Binder substitutions against a DUF3833 family protein

The target is a DUF3833 family protein from Pontibacterium sinense, and the sequence used may cover just one domain of it. The site considered is a group of strands and adjoining loops, where hydrophobic side chains mix with charged ones.

Target sequence: MINSTYANEAEEFDLFSYFQGETRAWGLFEDRFGVVRRQFVVQIVGEIKAGELTLTEDFAYAGGITEQRIWRIRRTGDCDFRGLSEDIFDQAVGHRDGNTLYWRYTMKIHIGGQWWRVKFDDRMYMLPEQTLVNRARVSKLGITLGTVSLFFKKTNS

Starting binder, a helical minibinder of 65 residues: DNKKILEFLERLLEKLDKKLEALVKKLKENGGDGEDSEEIKEEILKVIDAMLFVIMEYYYYKQNQ

Predicted structure:
């Protein structure tokens, strides 16, 4: 039997408190047929200053490909957030409901002098032992391209 | 050298992007509904799948340049 503490844990997911400091994530992208196309690791450093959370994400993909994304995140209500990044069109919108954070944004991919827009609809679930799981639907023009799955743990110092 | 491969992938992506724009325009002209719209949607899916493949190949060769 699963411990009822797990099912009844009322601790709210706090994006700021969870990501402050160092976090590591492991992820994969599956296309719309369920075929794994990418696997990656992310090193995440979060710093809070003047009510703004800055997340520096350093992605490492198979084949030695690396990428960095920097988020600047502000609280806009008790359960509401906005995020900015150079890789994002306009801004990201976040909403927390209990242990779940919904995070939505449109990513800009630059190739050959052109920008390719891809929408991400993330659902992040806070689990016991500071374990965070994210599942994102990736789409273009309302058509699902695939799913990103991420597993997060806080890094011991 | 990977430069020729990258240039090819860029040109292919440009062609796929133009095809996608044309298909989306055609879908809008059909109102987004009906039997003709399903054929256009299937072609859009094929183009999007190809673009995803091209983008993934582009980054693979870019890193190995």

The target's strand residues at the site include F29, D31, R37, R38, I65, I109, I111, W116, K140, I143 and L145, and its loops supply R32, F33, G112 and L141. Every structure and binding outcome described here is computed, and none is measured. Each variant carries substitutions in the binder and is compared with the parent, the best design so far. The first parent is the starting binder, which the predictions cannot place reliably on the target.

D49A with M51H, both in helix 2, gives a poorer predicted binder. One substitution removes a negative charge and the other replaces a flexible hydrophobic side chain with a polar ring. Neither design has a dependable position on the target, so contacts cannot explain the difference. The starting binder remains the parent.

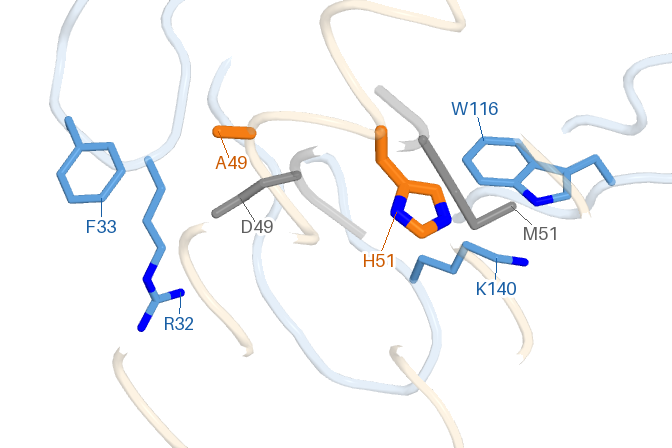
Binder substitutions M51H and D49A with target R32, F33, W116 and K140, showing old side chains in gray, new ones in orange and target residues in blue. The close-ups each come from a single predicted structure, whose polar contacts are dashed; some don't hold up in repeat predictions, and the text doesn't count them.

L13F, in helix 1, is predicted to improve binding. The binder now takes up a defined position, with its F13 against target I111 and W116. The ring offers a broader, flatter surface than leucine, which may give this design a foothold on those two hydrophobic side chains. This variant becomes the parent.

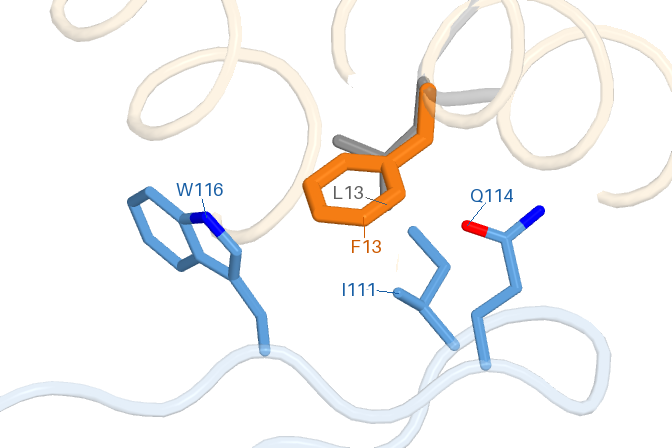
L13F in the binder, with target I111, Q114 and W116.

F13V with L45Y leaves predicted affinity about the same. The smaller valine keeps target I111 but no longer reaches W116, while tyrosine at position 45 in helix 2 meets target R32 and I143 just as leucine does. Elsewhere, binder D17 gains a salt bridge to target K140 and binder Y59 meets target I111, but binder M56 loses its backbone hydrogen bond to target R38. Gains and losses may cancel, and in this combination the binder stays in place without a ring at 13. The parent is kept.

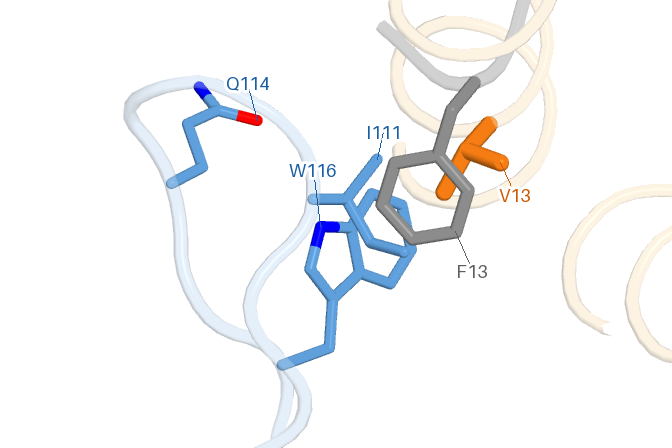
F13V in the binder, with target I111, Q114 and W116.

With D49V, F53Y and Y59Q together in helix 2, predicted affinity increases. Binder F53 has no lasting target contact, whereas the added hydroxyl lets Y53 hydrogen bond to target D31. The other two positions give up contacts. Position 49 trades a salt bridge to target R32 for a faint touch on R32 and F33. Position 59 loses its packing against target I109 and its hydrogen bond to the H110 backbone, and only grazes R38 and I109. Meanwhile binder I48 shifts from target I143 to L141, and binder Q63 loses a hydrogen bond to the target's T66 backbone. The gain cannot be assigned to any one substitution, and all three pass into the new parent.

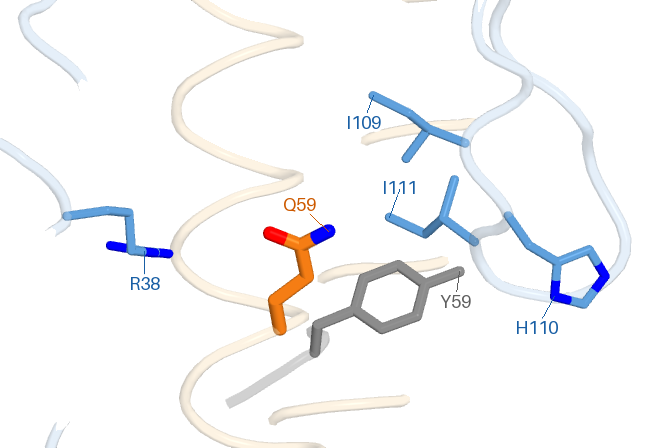
Y59Q in the binder, with target R38, I109, H110 and I111.

Y53F with Y58F is predicted to impair binding. Each substitution strips a hydroxyl from helix 2. Binder position 58 rests against target I111 with either ring, but position 53 loses its hydrogen bond to target D31 and has no other stable contact. That is the visible difference, although the paired change does not establish it as the cause. Both tyrosines stay.

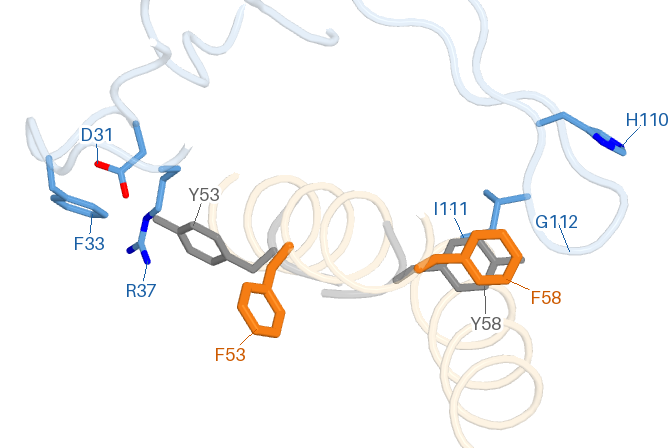
Y53F and Y58F in the binder, with target D31, F33, R37, H110, I111 and G112.

For V54F, the predicted effect is negative. The binder's valine in helix 2 only brushes target I111, and the larger ring finds no consistent partner. Further along, binder Y60 gains contact with target I65, and binder Q63 regains its hydrogen bond to the target's T66 backbone. These contacts do not explain the decline, though the added bulk may sit awkwardly at the edge of the interface. V54 is retained.

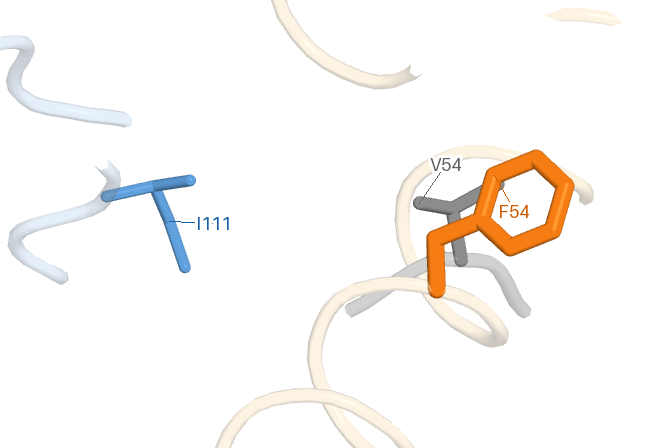
V54F in the binder, with target I111.

The combination of I44F, M56D and Q63V is a much poorer predicted binder. In the parent, binder M56 lies against target R37 and R38 and makes a backbone hydrogen bond to R38. Aspartate replaces all this with a salt bridge to R38. Binder position 63 loses target I65, while position 44 goes from grazing target I143 to resting on both L141 and I143. Other contacts rearrange too: binder D17 hydrogen bonds to target W116, but binder I48 loses target L141, and binder L52 loses target W116 and L145. The new interactions apparently do not make up for the lost packing, and none of the three substitutions is kept.

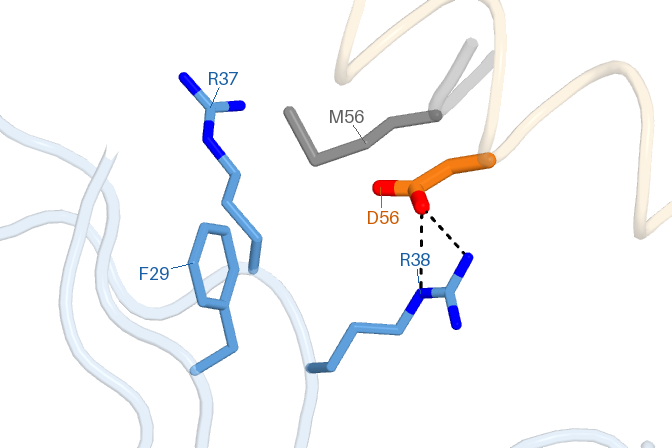
M56D in the binder, with target F29, R37 and R38.

L52I is predicted to bind far more weakly. Binder L52, in the middle of helix 2, reaches target F29, W116 and L145. Isoleucine keeps only W116, although binder M56 picks up contact with F29. The two side chains have the same size and similar hydrophobicity, so shape is the likely cause. Isoleucine branches next to the backbone, while leucine branches one carbon further out, where it can apparently span this patch. The parent keeps L52.

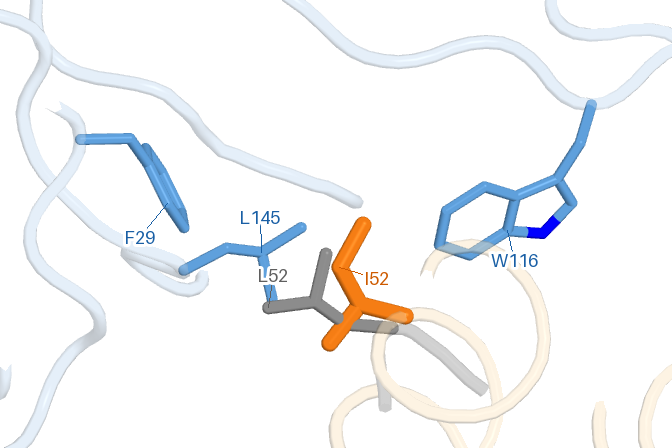
L52I in the binder, with target F29, W116 and L145.

I55F makes little difference to predicted binding. One turn further along helix 2, the binder's isoleucine touches target I109, I111 and W116, while phenylalanine touches only I109. Contact with I109 is common to both, and the position seems to tolerate quite different hydrophobic shapes. The parent is unchanged.

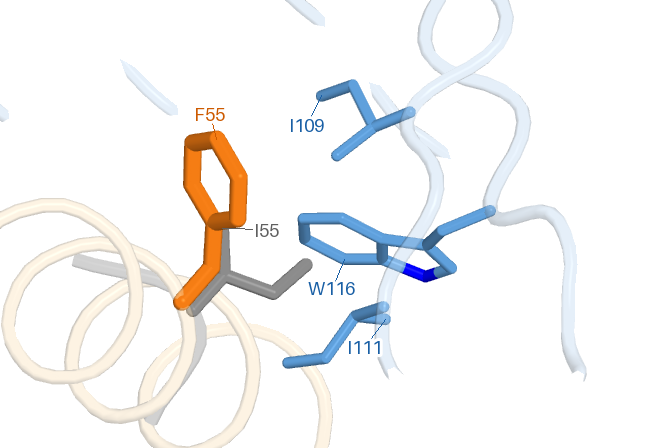
I55F in the binder, with target I109, I111 and W116.

M56R sharply decreases predicted affinity. The binder no longer has a reliable position on the target. Methionine can lie along the hydrocarbon stems of target R37 and R38 without bringing a charge, whereas arginine would put a third positive charge beside them. Repulsion is a plausible contributor, but the aspartate variant also fares badly, so the site may prefer a neutral side chain to either charge. M56 stays.

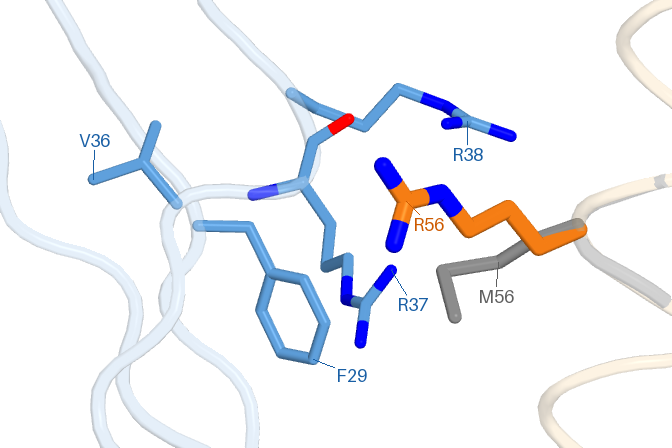
M56R in the binder, with the variant laid onto the parent's pose beside target F29, V36, R37 and R38.

E42K with I55V is a better predicted binder. Position 42 in helix 2 reverses its charge, with no persistent target contact before or after. The smaller valine at 55 keeps target I109 and W116 and lets go of I111. Binder M56 adds target F29 to its contacts, and binder Y60 meets target I65. Trimming position 55 may let the helix settle more closely, but an indirect effect of the charge change is also possible. Both substitutions are carried forward.

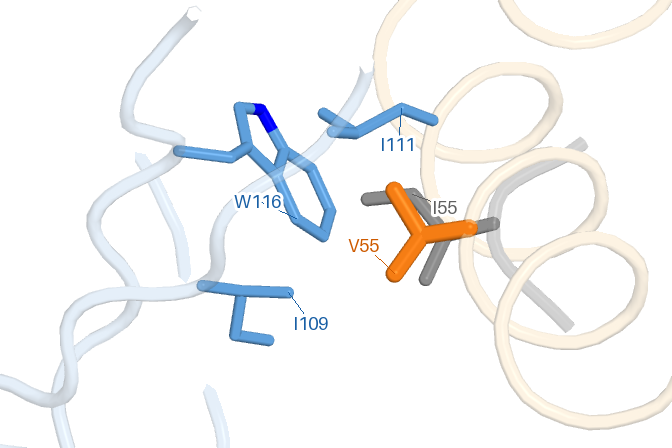
I55V in the binder, with target I109, I111 and W116.

L45T with M51Q is predicted to bind more tightly. Threonine at binder position 45 keeps target I143 and gives up R32. Glutamine at 51 lies against target W116 as methionine does, and its amide adds a hydrogen bond to that residue. Tryptophan offers both a broad nonpolar face and a hydrogen bond donor, so a long, neutral polar side chain may suit it well. The two substitutions are not tested separately, and together they form the new parent.

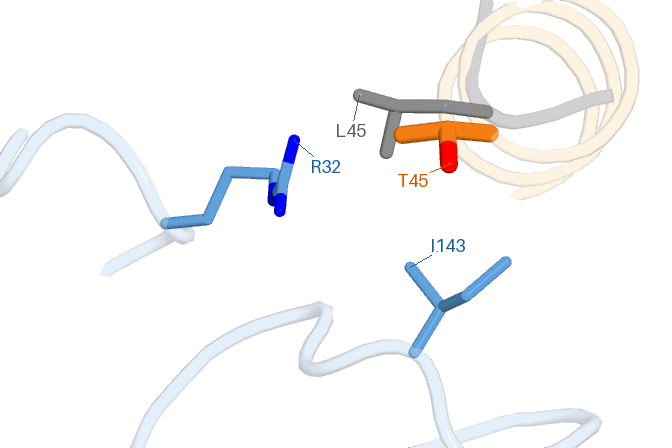
L45T in the binder, with target R32 and I143.

For E14H with I48D, the predicted effect is strongly negative. Binder position 14 in helix 1 just skims target Q114 in either form. Binder I48 in helix 2 fits against target K140, L141 and L145, but aspartate keeps only K140, with no salt bridge seen. Placing a charge beside two leucines and losing their contact is the likelier source of the drop. The parent stands.

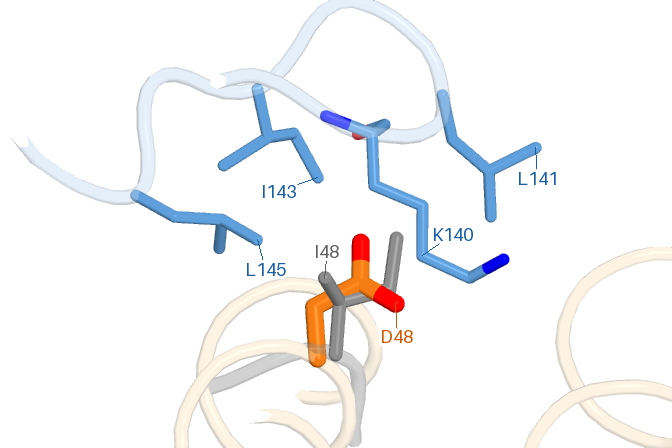
I48D in the binder, with target K140, L141, I143 and L145.

With Y53M, predicted affinity is essentially unchanged. Binder Y53 hydrogen bonds to target D31 and leans on R37, while methionine makes only slight contact with R37. The hydrogen bond therefore looks dispensable in this parent, which cautions against using it alone to explain the earlier results at this position. The parent retains Y53.

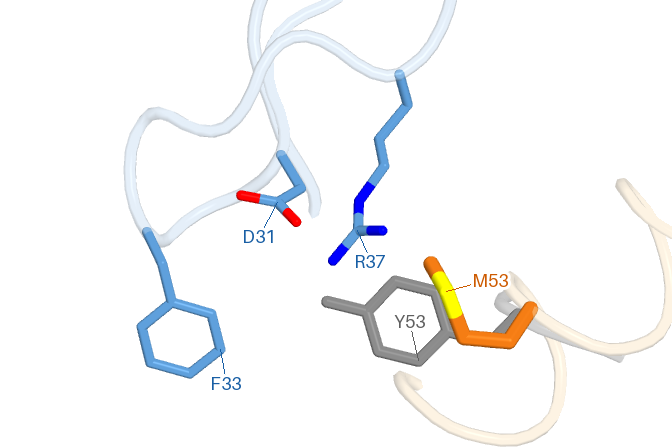
Y53M in the binder, with target D31, F33 and R37.

F13I, V49S and Y58R together are predicted to impair binding severely. The variant cannot be placed with confidence. In the parent, binder F13 covers target I111, Q114 and W116, binder Y58 also rests on I111, and binder V49 lightly touches target R32, F33 and L145. Since valine at 13 is tolerated in an earlier combination, losing that ring may not be the whole explanation. Removing both rings around I111 and adding a charge there could be too much at once. All three substitutions are dropped.

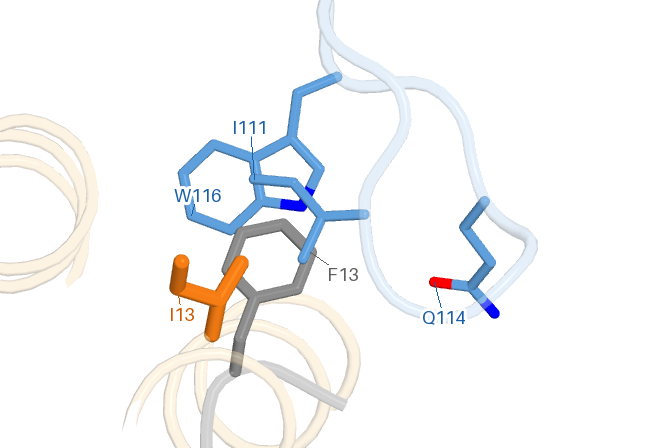
F13I in the binder, with target I111, Q114 and W116.

With L52V and Q63W, predicted affinity decreases. In this parent binder L52 contacts target F29 and W116, while valine contacts W116 and L145. Tryptophan near the end of helix 2 keeps target I65 and adds target Y61. Like isoleucine, valine branches next to the backbone and misses F29, which points to position 52 as the probable cause, though Q63W may shift the result either way. Neither is adopted.

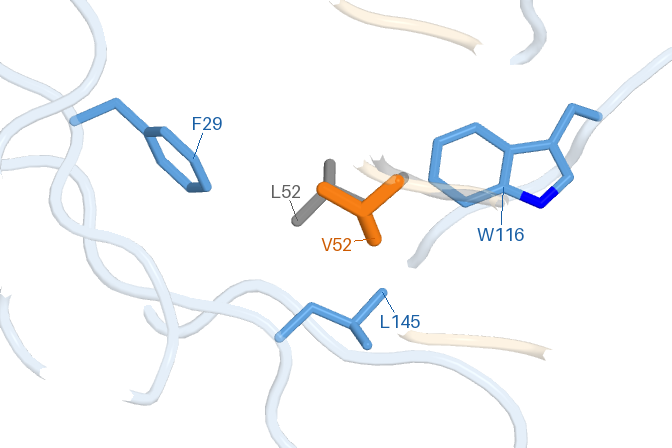
L52V in the binder, with target F29, W116 and L145.

L20F, I44K and Y53F give a far poorer predicted binder. Binder position 20 in helix 1 meets target L141 with either side chain. Lysine at 44 loses a marginal contact with target I143. Phenylalanine at 53 rests against target D31 without a hydrogen bond and loses R37, while binder V55 gains target I111. These modest contact changes do not account for so large a fall, particularly as methionine at 53 gives up the same hydrogen bond at no apparent cost. The parent is kept.

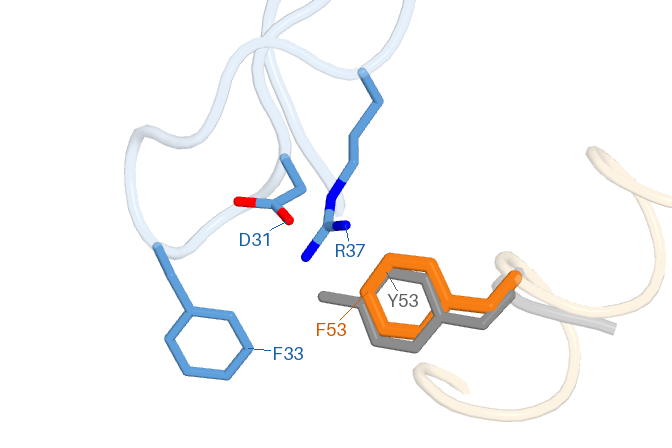
Y53F in the binder, with target D31, F33 and R37.

The best design overall is the parent formed by L45T and M51Q, which also carries L13F, E42K, D49V, F53Y, I55V and Y59Q. It is a far better predicted binder than the start, and its interface is modelled with confidence.

Final binder: DNKKILEFLERLFEKLDKKLEALVKKLKENGGDGEDSEEIKKEITKVIVAQLYVVMEYQYYKQNQ

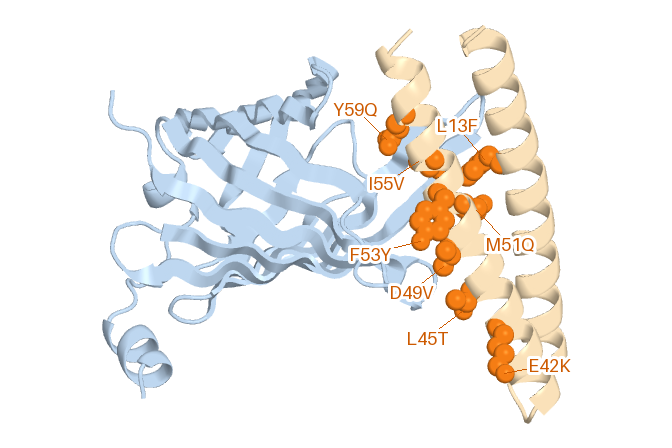
The whole final complex, with the target in pale blue, the binder in pale orange and the side chains that differ from the start as orange spheres.

Against this target, the predictions favor a mostly hydrophobic face on helix 2, supported by helix 1. The clearest preferences are leucine at binder position 52, reaching target F29 and W116, and methionine at 56, lying against target F29, R37 and R38 with a backbone hydrogen bond to R38. Phenylalanine at 13 is favored over leucine beside target I111 and W116. On the evidence of combined substitutions, position 48 is best kept hydrophobic for target L141 and L145, and tyrosine at 58 is worth keeping against target I111.

The predictions also favor, as parts of pairs, glutamine at binder position 51 to hydrogen bond with target W116, threonine at 45 beside target I143, and valine at 55 against target I109, where larger hydrophobic residues are tolerated too. Position 53 accepts tyrosine, which bonds to target D31, or methionine. Binder E10, L20, Y60 and Q63 complete the rim at target G112, L141 and I65.

The predictions disfavor side chains that branch next to the backbone at binder position 52, a bulky ring at 54 and arginine at 56. Aspartate at 48 or 56, arginine at 58 and a return to phenylalanine at 53 are also suspect, though each appears only alongside other substitutions. Overall, the predictions favor preserving the fit of the hydrophobic contacts over trading them for a salt bridge.